User: How can a nanobody grip a surface where greasy side chains lie among acidic groups and exposed backbone, which need polar partners when buried? The target is a DUF3181 family protein from Cyanophyceae.

Target: MSYSAPIEAIESLAANIGEAVYMDVAKWHLYLNDAKLHTLVAQRLYPIVEDDRISTSEINRVLQDIPIPLGAGRQQVPLLALIPETCINSLIRVLEDFQESF

Starting nanobody: QVQLVESGGGLVQAGGSLRLSCAASGAISILHAMTWFRQAPGKEREFVAAVRLSSGRETYLPSVKGRFTISRDNAKNTVYLQMSSLKPEDTAVYYCGGLELGYGGILYIYIYWGQGTQVTVSS

Here is the predicted structure of the unmutated complex.
């Protein structure tokens, strides 16, 4: 019997996302695990893996809907606007590998 | 440091078009992205569009995608917002913003604001 709790699956996916996706800060990469965004992103992306909808279009839509606050103000930008395009390709690979482990 | 000046706002009928410009000057090499935000009376300033300066990747508010296009002229350090199929609900002061990403134990984003340009769309 396959034992799989959503929490354990989310934590595994989050770890892989957190090491694969970054934002540029000055001249270095701030990875999502260090920014503490990897679990939220894993939670938001999990349904597209579960529903077999992995694509650039679906990932962009999900990341568009994750708001990142500007400083201490009330304004926000979508997470998608902060992530290098090459990281979207890495993310597709992470999601596809995760899906295959089911 | 970074100065941003918007222009091109005005009064337009519904269905019409406008092109906004944002000229950037100063220490612009620190910017990761150029953005447009808008603020309607009584509302908070909301994100409209961004272009990532390293790659040119464009990001849009869903309600304007397909109607607005952000673009950039690197020779002039100018970012544009081409607005088409304008609706009365697009009426707002439009602000150019320059984003600088920072980290001091947490991610934070500095924004350099322009002064804004009024866009009014009549029905």
């Amino acid at each position: 019997m396959s034992y799989s709790a959503p929490i354990e699956a989310i934590e595994s996916l989050a770890a892989n996302i957190g090491e694969a996706v970054y934002m540029d800060v000055a001249k270095w990469h701030l990875y999502l695990n260090d920014a503490k965004l990897h679990t939220l992103v894993a939670q938001r992306l999990y349904p597209i893996v579960e529903d077999d909808r992995i694509s650039t279009s679906e990932i962009n839509r999900v990341l568009q809907d994750i708001p990142i606050p500007l400083g201490a103000g009330r304004q926000q930008v979508p997470l998608l606007a902060l992530i290098p395009e090459t990281c979207i390709n890495s993310l597709i690979r992470v999601l596809e590998d995760f899906q295959e482990s089911f | 440091q970074v100065q941003l000046v918007e222009s091109g706002g005005g009064l337009v009928q519904a269905g019409g078009s406008l092109r906004l410009s944002c000229a950037a000057s100063g220490a612009i090499s620190i910017l990761h992205a150029m953005t447009w935000f808008r603020q309607a009376p009584g509302k908070e300033r909301e994100f409209v569009a961004a272009v990532r300066l390293s790659s040119g990747r464009e990001t849009y508010l869903p309600s304007v995608k397909g109607r607005f296009t952000i673009s950039r002229d690197n020779a002039k350090n100018t970012v544009y917002l081409q607005m088409s199929s304008l609706k009365p609900e697009d009426t707002a002061v439009y602000y150019c913003g320059g984003l600088e990403l920072g980290y001091g134990g947490i991610l934070y984003i500095y924004i350099y604001w322009g002064q804004g340009t009024q866009v009014t769309v009549s029905s």

Model: It has to cover the nonpolar patches while satisfying their polar neighbours. All structures and binding effects here are computed, with no experimental measurement behind them. Numbering is sequential along each chain, not by an antibody scheme. Each variant mutates the template, the best binder so far.

User: Binder R57, in CDR2, hydrogen-bonds to the target backbone at L80, I83 and P84. In CDR3, Y103 touches target W28, L30 and D34, and I109 rests against target I68, L70 and L82. Suppose R57→Y/Y103→L/I109→V were introduced. What would happen to binding?

Model: It would probably weaken greatly. No reliable pose emerges, so new contacts are unknown, though shrinking two CDR3 side chains may loosen the packing.

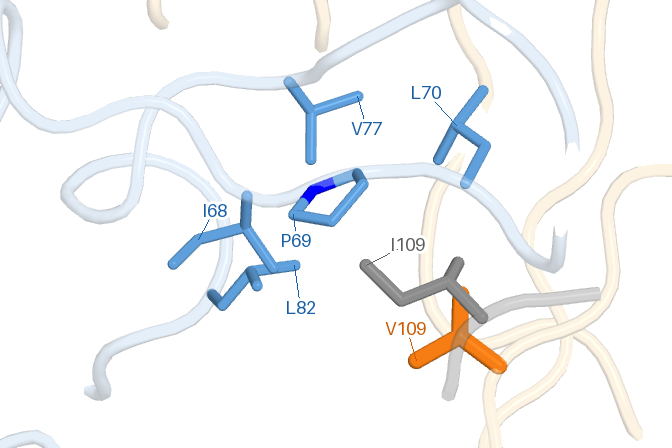
I109→V overlaid on the template's pose near target I68, L70 and L82, with the old side chain gray, the new orange and the target blue. These views use one predicted model apiece and draw its polar contacts as dashes; the text goes by what most predictions agree on, which may be fewer bonds.

User: Binder H32 grazes target D24 to A26, T59 meets target A81, and I111 meets target L70. Might H32→V/T59→W/I111→F bind more poorly?

Model: Yes, much poorer binding is expected. The binder's placement is uncertain; perhaps the larger rings crowd the interface.

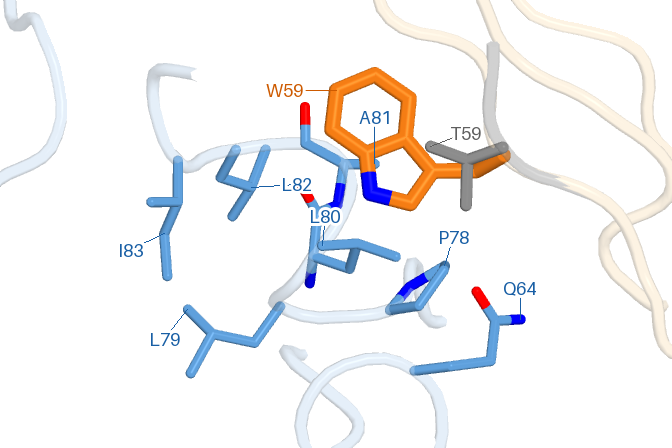
T59→W overlaid on the template's pose near target Q64, L80 and A81.

User: Binder R52 forms a salt bridge with target D24, while R57 and I109 bond to target backbone, the latter at G71. Does R52→K/R57→N/I109→P strengthen binding?

Model: No, predicted binding gets far weaker, without a trustworthy pose. Proline lacks an amide hydrogen and constrains the chain, which could disrupt pairing with target G71.

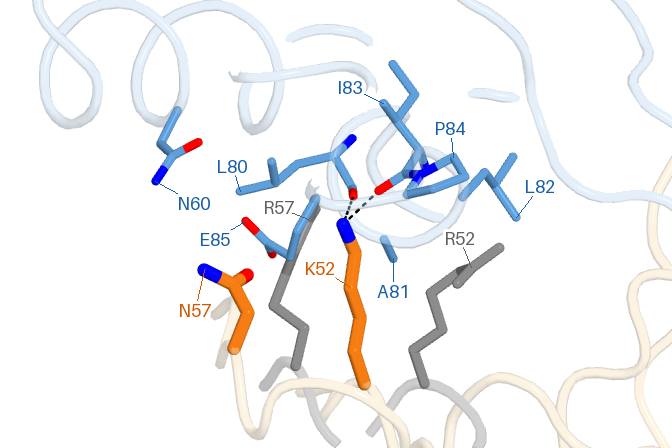
R52→K/R57→N beside target L80 to E85.

User: Is R52→T/R57→Q/T59→S, replacing both those arginines and the threonine against target A81, likely to be harmful?

Model: Yes, likely very harmful. The geometry is unresolved, but shorter, neutral side chains may miss the arginines' partners.

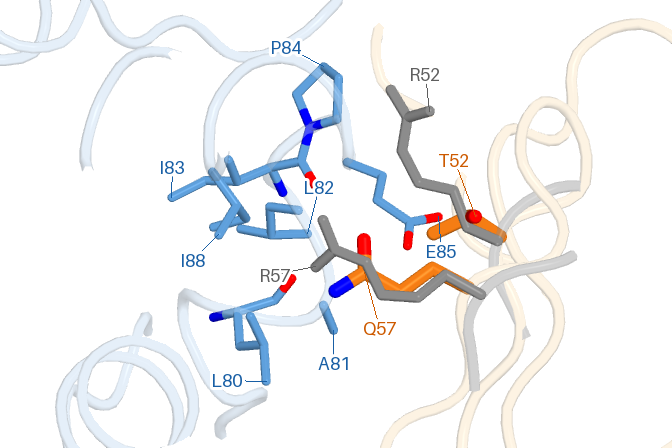
R52→T/R57→Q overlaid on the template's pose near target L80 to E85.

User: Binder L107 lies against target M23 and L30. Suppose it changed along with the same arginines, as R52→L/R57→L/L107→I. What would happen?

Model: Binding would probably weaken sharply, and no clear pose appears. Leucine cannot supply either arginine's polar bonds, which may contribute.

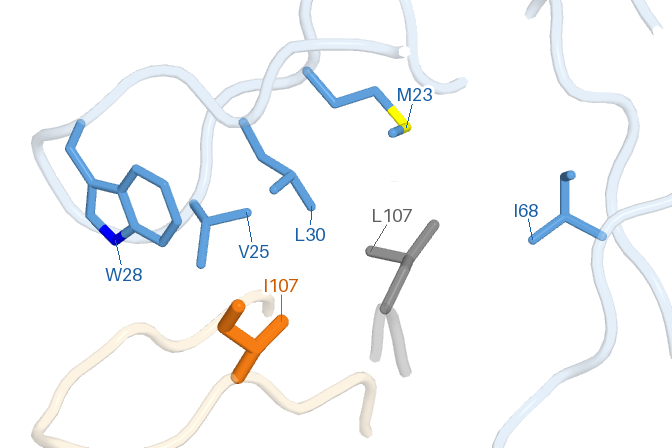
L107→I overlaid on the template's pose near target M23 and L30.

User: Might R57→H/Y103→R/I109→W bind more poorly, given the old contacts with target L80, L30 and L70, respectively?

Model: Yes, far poorer binding is expected, with no dependable structure. Tryptophan may overfill isoleucine's space, and arginine may suit tyrosine's nonpolar neighbours badly.

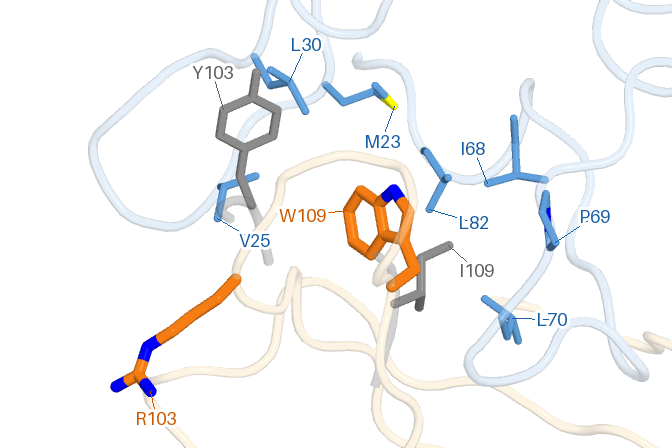
Y103→R/I109→W among target L30, I68, L70 and L82.

User: Binder L99 brushes target L70 and V77, L101 rests on target L82, and G102 skims target V25. Does L99→F/L101→M/G102→D strengthen binding?

Model: No, computed binding falls steeply. New contacts cannot be assigned; added bulk, or a negative charge near target D24, might be responsible.

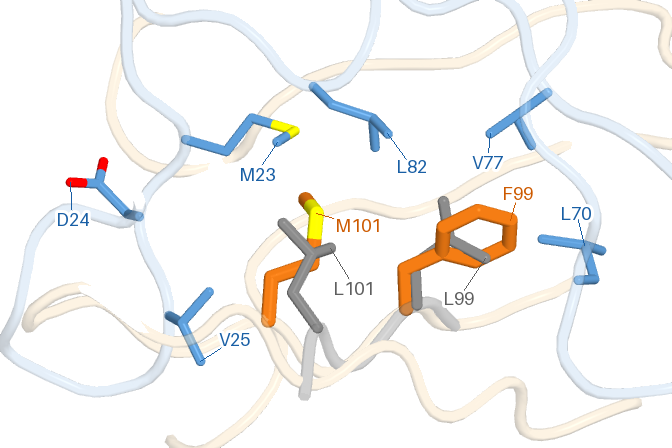
L99→F/L101→M overlaid on the template's pose near target L70, V77 and L82.

User: Binder A50 only just reaches target A81. Is A50→E/R57→Y/L99→I, which also alters the contacts with target L80 and L70, likely to be harmful?

Model: Yes, likely severely so. No convincing pose is found, though burying glutamate without a partner is a plausible cost.

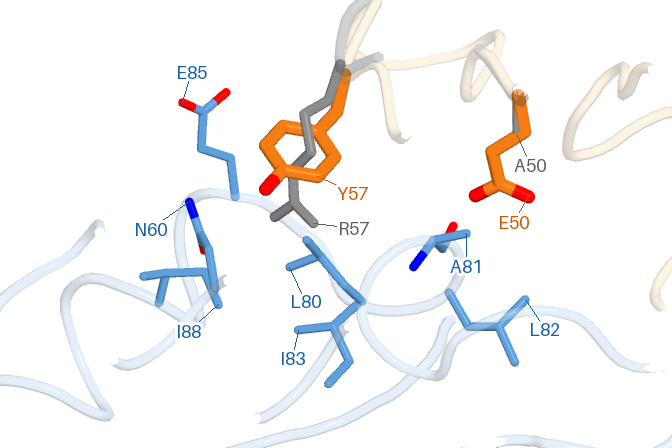
A50→E/R57→Y overlaid on the template's pose near target L80, A81 and E85.

User: Suppose R57→F alone were introduced, replacing the arginine that bonds to target backbone and leans on target E85. What would happen?

Model: Binding would likely improve, making this the template. F57 loses the hydrogen bonds but lies against target L80 and E85. Binder R52 leaves target D24 and P84 and bonds to the backbone of target A81 and I83. Apparently one arginine takes over the backbone while the ring adds packing.

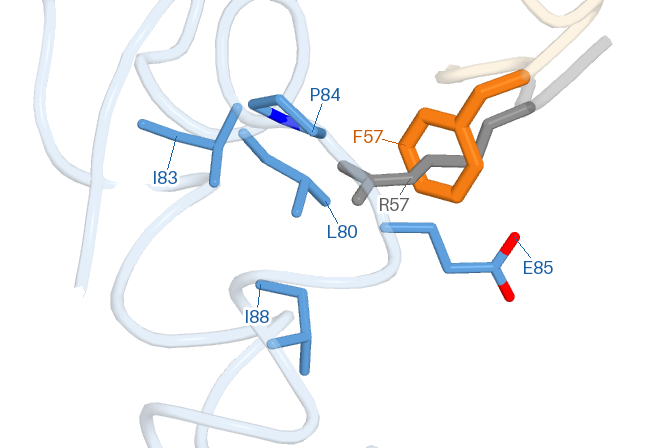
R57→F beside target L80, I83, P84 and E85.

User: Binder I30 and S55 have no lasting target contacts, and F57 touches target L80 and E85. Might I30→R/S55→D/F57→R bind more poorly?

Model: Yes, much poorer binding is expected. R30 stays unengaged and D55 bonds to target E85's backbone, but R57 merely rests against E85, and binder R52 loses its backbone bonds. The arginines at 52 and 57 may be hindering each other.

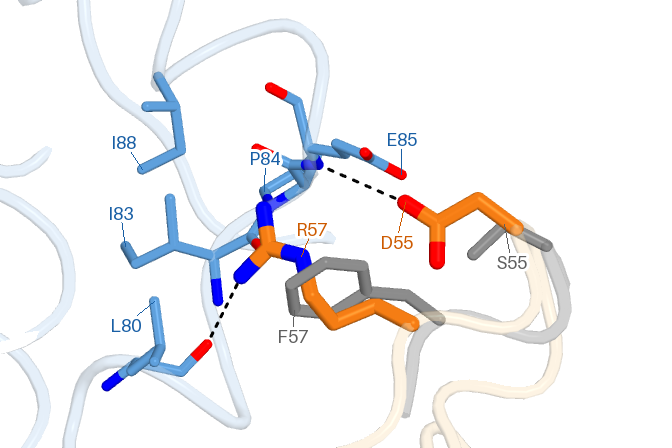
S55→D/F57→R beside target L80, P84 and E85.

User: In the template, H32 bonds to target D24's backbone, Y103 bonds to target D34's, and L107 touches target M23 and L30. Does H32→F/Y103→F/L107→F strengthen binding?

Model: No, modelled binding gets much weaker. F32 meets target V25 and L82, F103 keeps only target L30, and F107 adds target A35 and I68. Binder R52 abandons target A81 and I83 for D24, which binder S54 also engages. The extra nonpolar contact seemingly cannot repay the lost backbone bonds.

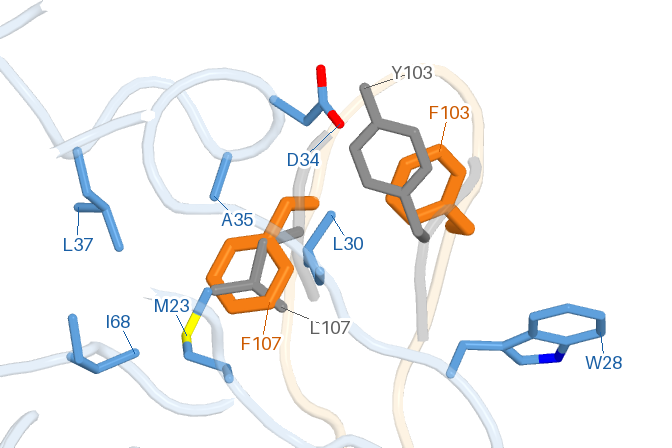
Y103→F/L107→F among target M23, L30, D34 and I68.

User: Binder L101 now lightly touches target M23 to V25 and L82, while I109 and I111 sit against target L70. Is L101→Y/I109→V/I111→F likely to be harmful?

Model: Yes, likely very harmful, leaving no credible pose. The fit around target L70 may depend on the isoleucines' shape.

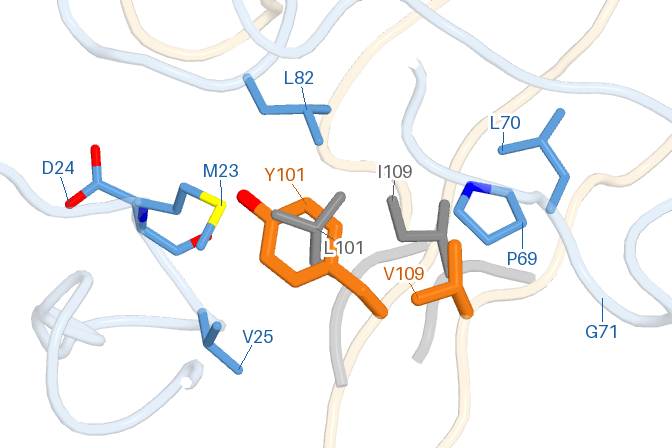
L101→Y/I109→V overlaid on the template's pose near target V25, L70 and L82.

User: Binder F57 and T59 both contact target L80, and L99 contacts target L70. Suppose F57→Y/T59→L/L99→F were introduced. What would happen?

Model: Binding would probably weaken greatly, and the arrangement is uncertain. Every replacement is larger, so crowding is possible.

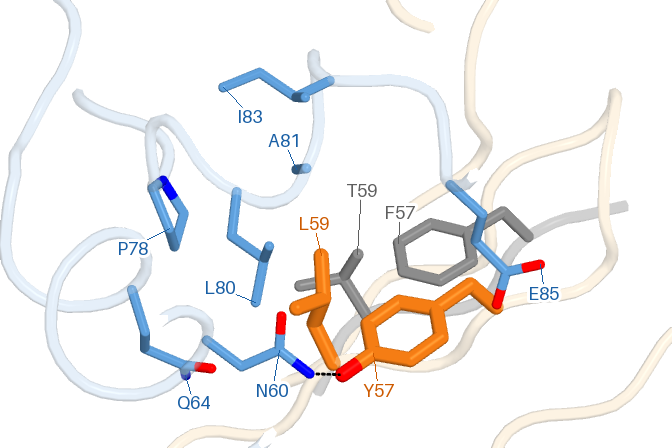
F57→Y/T59→L near target L80, A81 and E85.

User: Binder R52 bonds to the backbone of target A81 and I83, L101 grazes target V25, and I109 nestles against target I68, L70 and L82. Might R52→L/L101→N/I109→L bind more poorly?

Model: Yes, far poorer binding is expected. L52 touches only target L82, N101 meets target V25, and L109 keeps isoleucine's contacts. Binder Y103 loses target L30 and D34. Despite gains elsewhere, neither 52 nor 57 now bonds to target backbone, a likely cost.

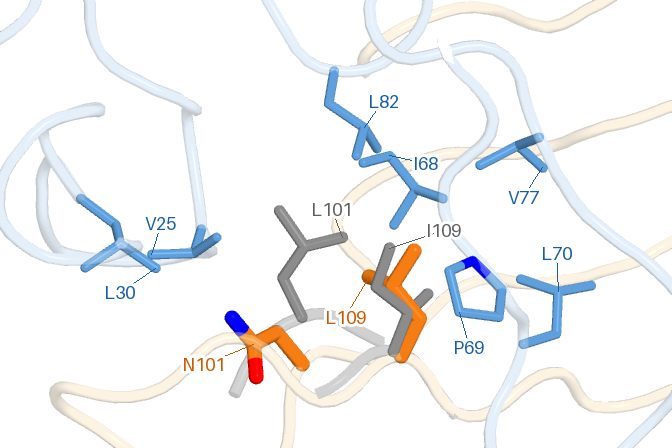
L101→N/I109→L among target V25, I68, L70 and L82.

User: With R52 on that backbone, S55 unengaged and F57 against target L80 and E85, does R52→I/S55→D/F57→R strengthen binding?

Model: Yes, it greatly strengthens predicted binding, and this becomes the template. I52 covers target A81, L82 and I83. D55 touches target P84 and bonds to E85's backbone, while R57 bonds to the backbone of target L80 and I83. Binder H32 gains packing and a bond to target L82's backbone. Since D55 and R57 fare badly alongside R52, isoleucine plausibly frees the backbone for R57, although that earlier variant also carries I30→R.

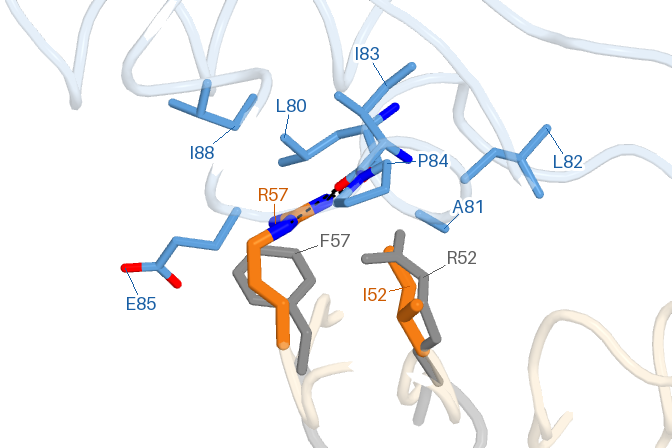
R52→I/F57→R beside target L80 to E85.

User: Binder I30 and Y110 lack steady target partners, and G102 skims target V25. Is I30→R/G102→A/Y110→H likely to be harmful?

Model: No, likely beneficial, so it becomes the template. R30 and H110 remain unengaged, and A102 still only skims V25. Binder I52 gains target P84 and binder L99 gains target L70, while binder H32 loses its bond to target D24. These contacts don't clearly explain the gain; alanine might stiffen the loop.

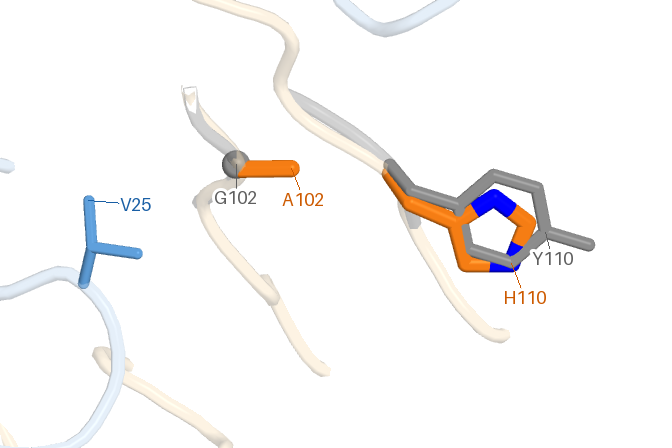
G102→A/Y110→H with target V25.

User: Which design is best overall?

Model: This latest template, which is predicted to bind far better than the start and has a confidently modelled interface. It carries I30→R/R52→I/S55→D/G102→A/Y110→H, with arginine restored at 57.

Final sequence: QVQLVESGGGLVQAGGSLRLSCAASGAISRLHAMTWFRQAPGKEREFVAAVILSDGRETYLPSVKGRFTISRDNAKNTVYLQMSSLKPEDTAVYYCGGLELAYGGILYIHIYWGQGTQVTVSS

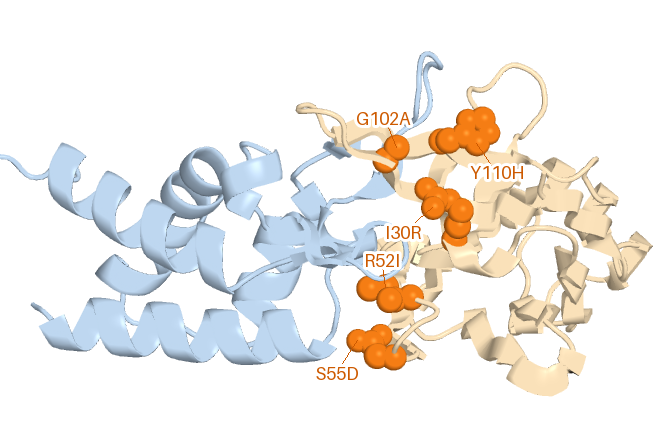
The final complex, with the target pale blue, the binder pale orange and side chains that differ from the start as orange spheres.

User: What does this target want from a binder?

Model: The predictions favor a single arginine bonding to the target backbone around L80 to I83. The best arrangement places it at binder 57, with nonpolar I52 alongside and D55 accepting a hydrogen bond from target E85's backbone.

They also favor keeping the binder's aliphatic L99, I109 and I111 around target L70, with I109's backbone paired to target G71. Binder H32 and Y103 offer rings that both pack and hydrogen-bond, while the unmutated framework aromatics F37, F47 and W113 cover target Q75, V77 and P78.

Avoid arginines at both 52 and 57, leaving both positions without one, enlarging 59, 99 or 111, or stripping the polar groups from 32 and 103. These cautions are inferred from combined mutations, since only R57→F is examined alone.